A site made of exposed strands and a neighbouring helix poses two chemical problems at once. Its nonpolar side chains are best covered by partners of matching shape, while its polar groups, backbone included, need hydrogen bonds in exchange for the water they give up. Here the site belongs to a DUF1827 family protein from Lactobacillus, and the binder is a nanobody.

Target sequence: MKLTNLLQLINNLNQNINFFIRINDTRLPLSKITITNTECLIYPGKKALTKAQILSLIKNLHHKGISLKIVDKEKRIPIYGIQINLEKSIVTLV

Starting nanobody: EVQLVESGGGVVQPGRSLRLSCAASGFILSSSVMHWVRQAPGKGLEWIGNIYLKSLTFYNPSLKSLVTISRDDSTNTLYLQMNSLRAEDTAIYYCARSNEIYLFLIVGLDSWGKGTLVTVSS

A model of the two together, with the target as the first chain:
Amino acid sequence: MKLTNLLQLINNLNQNINFFIRINDTRLPLSKITITNTECLIYPGKKALTKAQILSLIKNLHHKGISLKIVDKEKRIPIYGIQINLEKSIVTLV
Amino acid sequence: EVQLVESGGGVVQPGRSLRLSCAASGFILSSSVMHWVRQAPGKGLEWIGNIYLKSLTFYNPSLKSLVTISRDDSTNTLYLQMNSLRAEDTAIYYCARSNEIYLFLIVGLDSWGKGTLVTVSS
């Protein structure tokens, strides 16, 4: 999944919706983003970023067609899709 | 028993529009997340989009301008409207059900129809 694919899919969601990632059947807060020339790397942590915070972190990114990957320790894990829970106002990248 | 039956497929010319139907029995469509998925010859499954509740829809970004998903609760029927059809839209089209809102994911779709073939050919 590319970063631009994610942005298109979430376009109409609430700005305050919280982001999570799934690693080995465990849902963890999406807490950190690192940008390289070729990848948008996302990391688990203590506090989930909102949609607004993610958009703010990438607003000046020159190329949004880069790959989106979860980082678990040393591994880059691909993202195959998105799960949305409207009642809890969360998005999980899976 | 849950059943999903797609219909409305056939041979159509490029540039034309086509509306597919999915008749549901054994459950109420509005109580589930309903999806359209397609498989072109020799290709993998491609998620088209879904509908949940009254009118909450999500679409594959590559298809968003070409398709519209709707449903008629009085007839318990799901629809896929396809416009400006191209040869690459030739596929078997399936409707499917899930209990959660999944985007791009086909894993977790628990009930599937048998599909309806759409052939776009001059």

All structures and outcomes here are computed, with each variant judged by the interface score of a predicted structure and none by experiment. Residues are numbered sequentially along each chain, not by an antibody scheme, and every replacement is in the nanobody.

In the starting model, CDR3 lies along a target strand, and its I101 and L103 form backbone hydrogen bonds with target I84 and I82, respectively. Nanobody F58, in CDR2, covers target L13 and I84, while framework residue P61 meets the target helix at Q8 and L9.

The first step makes S32Y in CDR1 and N99R in CDR3, where neither original residue keeps in contact with the target. The variant is far superior by the score and becomes the current lead, carrying both replacements forward. The new side chains also stay off the target, but nanobody L105 gains a contact with target I82. An indirect effect on loop shape is plausible, though neither replacement can be credited alone.

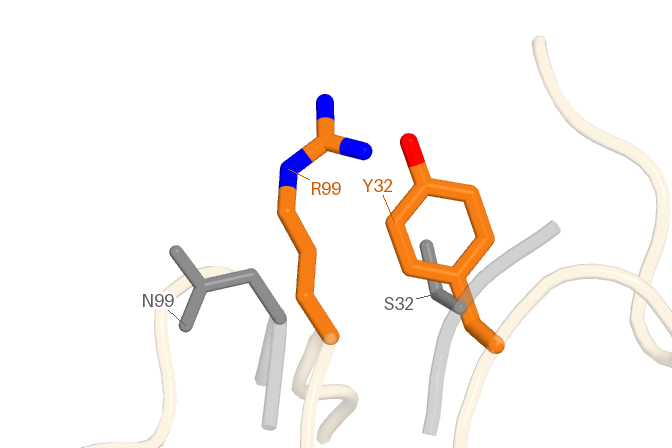
S32Y and N99R, with old side chains gray and new ones orange; target residues, blue in other close-ups, are too distant to appear. Here and below, any dashes link polar atoms that lie close in one sampled model; only those that persist from model to model count as bonds in the text.

Next come Y102F and L105I, both in CDR3. In the lead, Y102 rests against target Q83, and L105 against the target's strand residues Y80, G81, I82 and V94. By the score this pair is far inferior, and the model cannot place the nanobody reliably. Removing a hydroxyl and moving a branch point are small changes, which suggests that at least one of these positions is exacting.

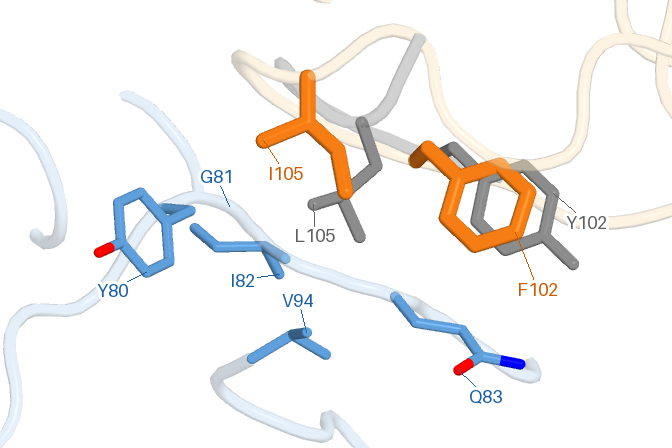
L105I and Y102F overlaid on the lead's pose, with target Y80, G81, I82, Q83 and V94.

Y102F is then paired with L105P, again altering the residues that cover target Q83 and the patch around Y80. The result is far inferior to the current lead, and its docking is uncertain. Proline removes a backbone NH and restricts the loop, a possible cause, although Y102F is common to both variants and could also contribute.

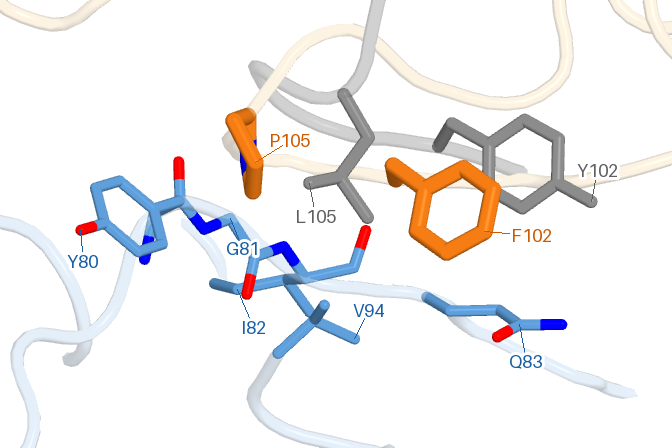
L105P and Y102F overlaid on the lead's pose, beside target Y80, G81, I82, Q83 and V94.

The following step combines I101E with F104Y in CDR3. The I101 side chain lies against target I84 and L86, and F104 against target M1 and L9. The score ranks the variant far inferior, and no dependable complex emerges. A carboxylate is costly to strip of water beside aliphatic groups, and the added hydroxyl may pay a smaller penalty of the same kind.

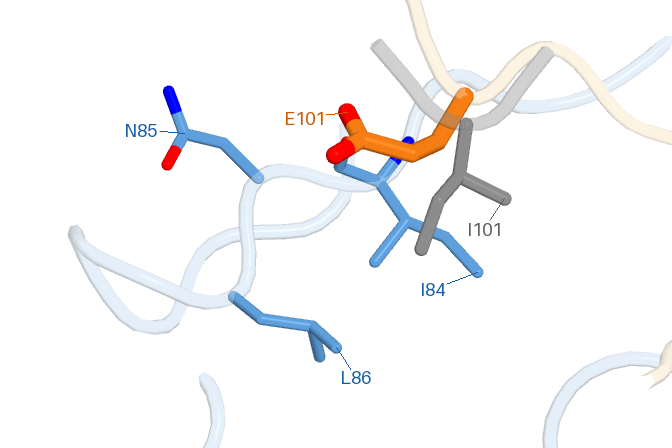
I101E with target I84, N85 and L86.

L53G in CDR2 and G108Y in CDR3 replace two residues that have no lasting contact with the target. This design is superior by the score, so it becomes the current lead and both replacements are kept. G53 remains out of contact, whereas Y108 forms a hydrogen bond with target R22. Tyrosine offers reach and a polar tip that glycine lacks, which may explain the gain, though L53G could share in it.

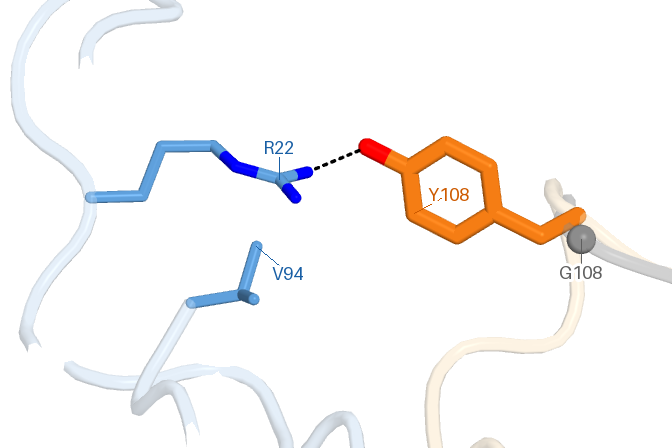
G108Y with target R22 and V94.

F58N and F104N exchange two aromatic rings for small amides. In the current lead, F58 covers target L13 and I84, and F104 covers target L9. The variant proves far inferior by the score, with no trustworthy placement on the target. Asparagine is probably too short and polar to shield these aliphatic side chains at one or both positions.

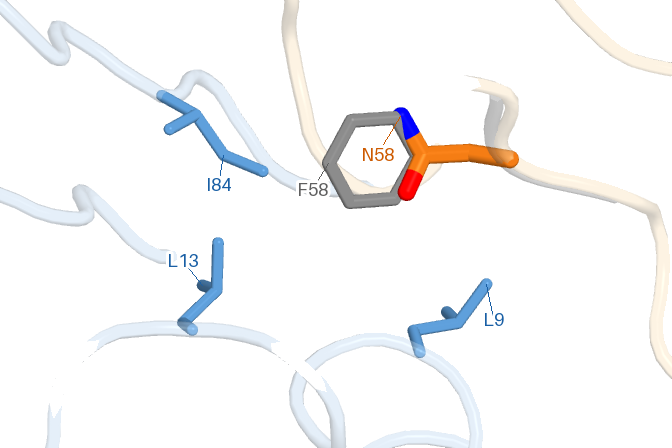
F58N superposed on the lead's pose, with target L9, L13 and I84.

Y32D in CDR1 and S55D in CDR2 put acids in place of residues that do not engage the target. The score is essentially unchanged, and the lead is retained. Neither aspartate finds a target partner, so both charges can presumably stay in water. The tyrosine introduced in the first step thus appears dispensable in this background.

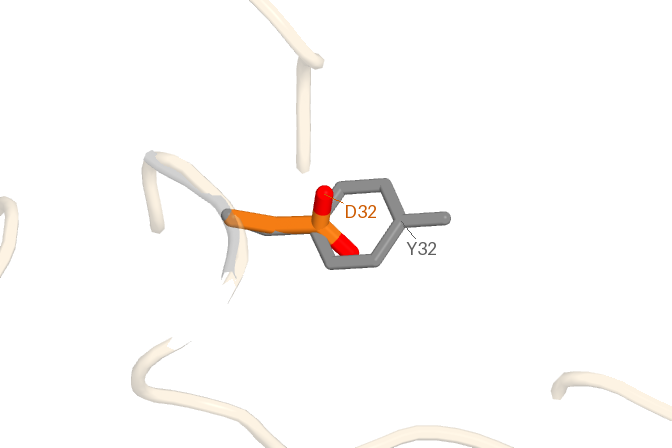
Y32D, with no target residue near enough to draw.

Another step brings in two tyrosines, I101Y and L105Y. The aliphatic originals sit against target I84 and L86 and against the target's Y80 patch, respectively. This combination is far inferior by the score and yields no credible docked structure. One or both rings may be too bulky to let CDR3 approach closely enough for backbone pairing.

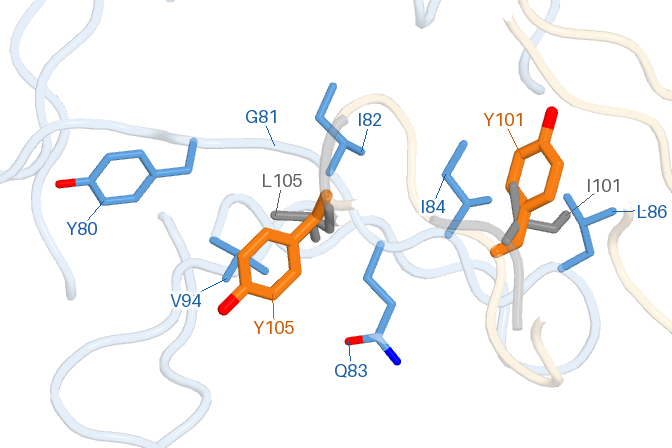
I101Y and L105Y superposed on the lead's pose, with target Y80, G81, I82, Q83, I84, L86 and V94.

Y52G removes a CDR2 ring that only grazes target L86, while L105V shortens the leucine spanning target Y80, G81, I82 and V94. The variant is inferior by the score. V105 keeps its other partners but no longer reaches target I82, and G52 makes no regular contact. Nanobody P61 also loses a contact with target N5 that is present in the lead. Valine may underfill the patch, although the missing ring could matter too.

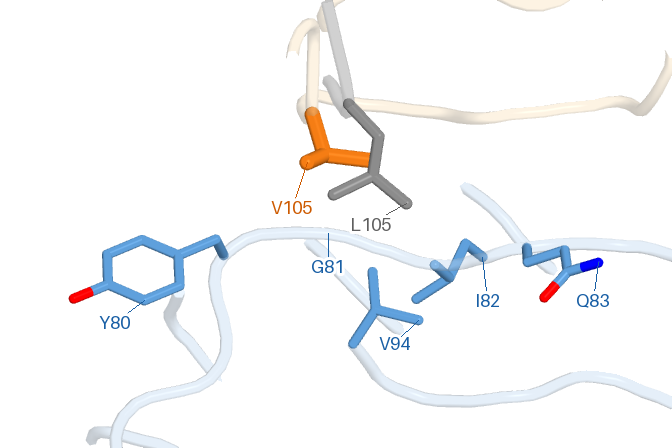
L105V with target Y80, G81, I82, Q83 and V94.

R99L and I106P alter CDR3 residues that flank the contacting stretch without holding the target themselves. By the score the design is far inferior, and its position on the target is unresolved. Direct contacts do not explain this. Proline may distort the backbone beside L105, or the arginine may help to organize the loop.

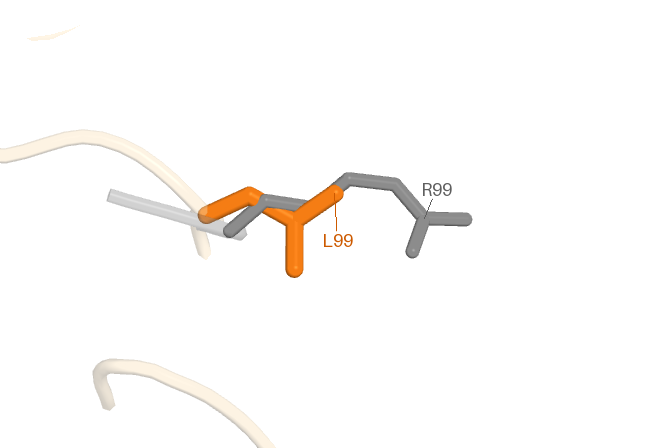
R99L set onto the lead's pose, with no target residue within drawing range.

The next replacements are L56M in CDR2 and E100A in CDR3. L56 brushes target L86, and E100 is hydrogen bonded to target Q83. The outcome is far inferior by the score. M56 now lies against target I84 and A100 still touches Q83, but that hydrogen bond is gone, as is the one from nanobody Y108 to target R22. The added nonpolar contact apparently does not make up for the polar ones lost.

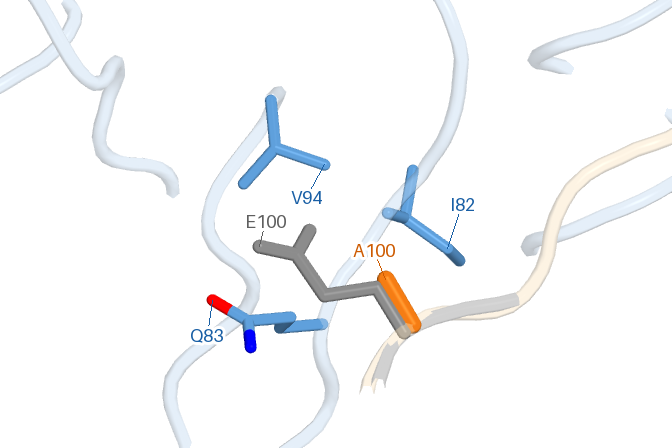
E100A with target I82, Q83 and V94, the earlier nanobody overlaid on the variant's pose.

F104W enlarges the ring that covers target L9, and Y108R replaces the hydrogen bond partner of target R22. This variant scores as inferior to the current lead. W104 spreads over target M1, N5 and L9, but R108 brings a positive charge close to that of R22. Nanobody P61 loses target N5, and E100 its bond to target Q83. Charge repulsion is a likely cost, and the larger ring may also shift the fit.

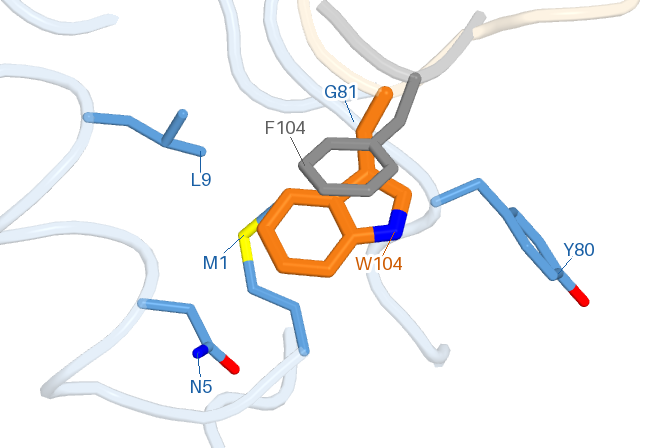
F104W with target M1, N5, L9, Y80 and G81.

I106P is then combined with Y108G. I106 has no consistent target partner, while Y108 bonds to target R22. The pair is far inferior by the score, and the model settles on no reliable arrangement. Because earlier designs dock with glycine at 108, suspicion falls mainly on the proline, which is shared with another poorly placed variant but has not been examined alone.

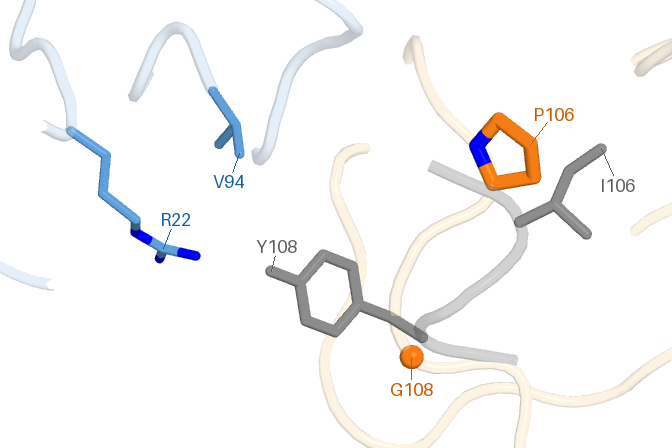
Y108G and I106P set onto the lead's pose, with target R22 and V94.

F58L and Y102N remove the rings that lie on target L13 and I84 and on target Q83, respectively. The score marks this design as far inferior, and its predicted complex is too uncertain to interpret. Leucine preserves nonpolar character and asparagine can form hydrogen bonds, so what is missing may be a broad, flat surface at either position.

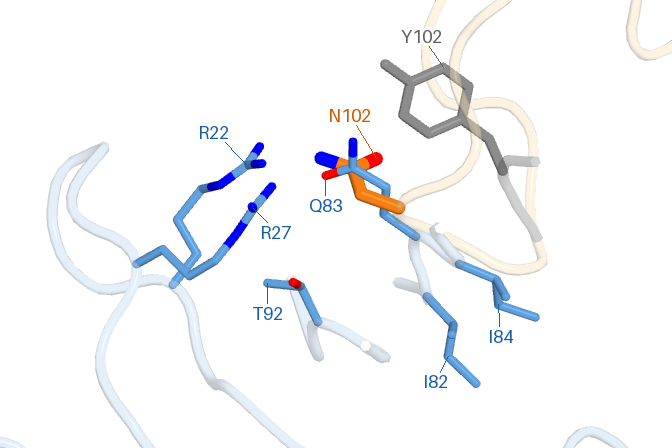
Y102N overlaid on the lead's pose, with target R22, R27, I82, Q83, I84 and T92.

Y102Q and F104L change the CDR3 rings that contact target Q83 and L9. The variant is inferior by the score. L104 still meets target L9, but Q102 only skims target I82 and Q83. Elsewhere, nanobody P61 and L105 lose their contacts with target N5 and I82, and E100 its hydrogen bond to target Q83. Such scattered losses suggest that one or both rings help to seat the whole interface.

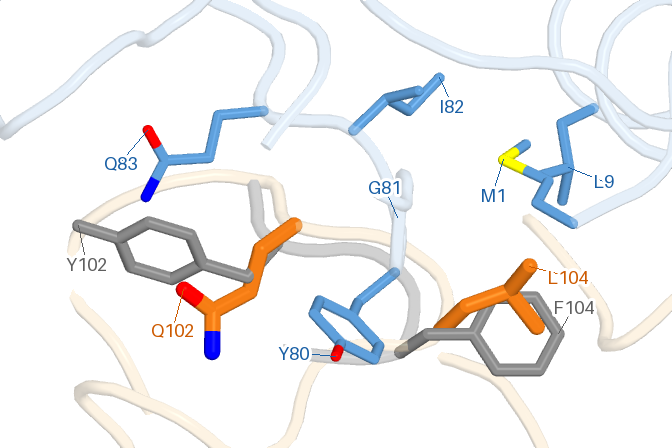
F104L and Y102Q with target M1, L9, Y80, G81, I82 and Q83.

I101V trims the side chain lying on target I84 and L86, and L105I reshapes the one on the target's Y80 patch. Together they are far inferior by the score. V101 retains its backbone bond and packing with target I84 but loses L86, I105 loses target I82, and nanobody P61 parts from target N5. Since both new residues are hydrophobic, length and branching seem to count as well as polarity.

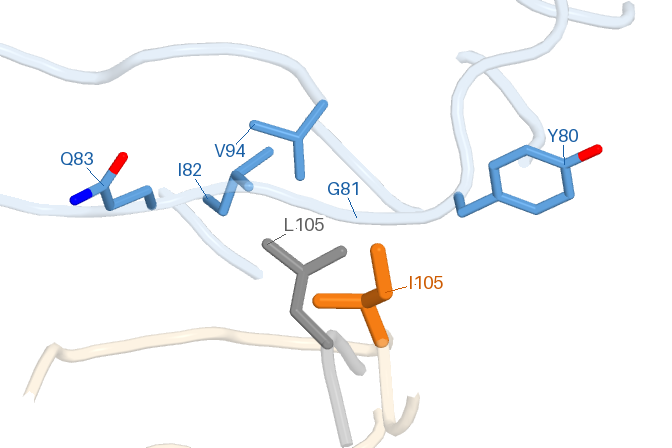
L105I with target Y80, G81, I82, Q83 and V94.

The best design overall is the lead from the fifth step, which carries S32Y, L53G, N99R and G108Y. It is far superior to the start by the score, and its interface is predicted with confidence.

Final nanobody: EVQLVESGGGVVQPGRSLRLSCAASGFILSSYVMHWVRQAPGKGLEWIGNIYGKSLTFYNPSLKSLVTISRDDSTNTLYLQMNSLRAEDTAIYYCARSREIYLFLIVYLDSWGKGTLVTVSS

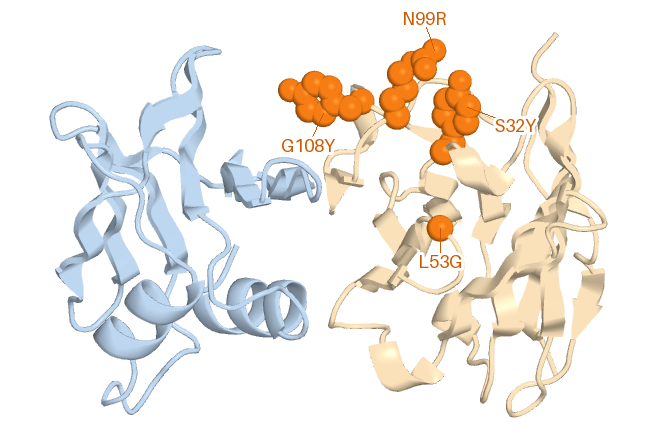
The whole final complex, with the target pale blue, the nanobody pale orange and side chains that differ from the start as orange spheres.

For this target, the predictions favor a CDR3 whose residues 101 and 103 pair, backbone to backbone, with target I84 and I82. Around that pairing they favor closely fitted aliphatic side chains: isoleucine at 101 to reach target L86, and leucine at 105 to span target Y80, G81, I82 and V94. Nanobody L103 and P61 also carry contacts, though neither is varied. Aromatic rings are preferred at 58, 102 and 104, over target L13 and I84, Q83, and L9, respectively. Glutamate at 100 and tyrosine at 108 supply hydrogen bonds to target Q83 and R22, and arginine at 99 may support the loop indirectly.

Because the replacements come in pairs, each single preference is an inference. On that basis, predicted binding is best served by avoiding charged or small polar groups on the nonpolar patches, changes of size or branching at 101 and 105, proline at 105 or 106, and a positive charge facing target R22. Nanobody positions 32 and 55, which lie outside the contact surface, appear free to accept even an acid.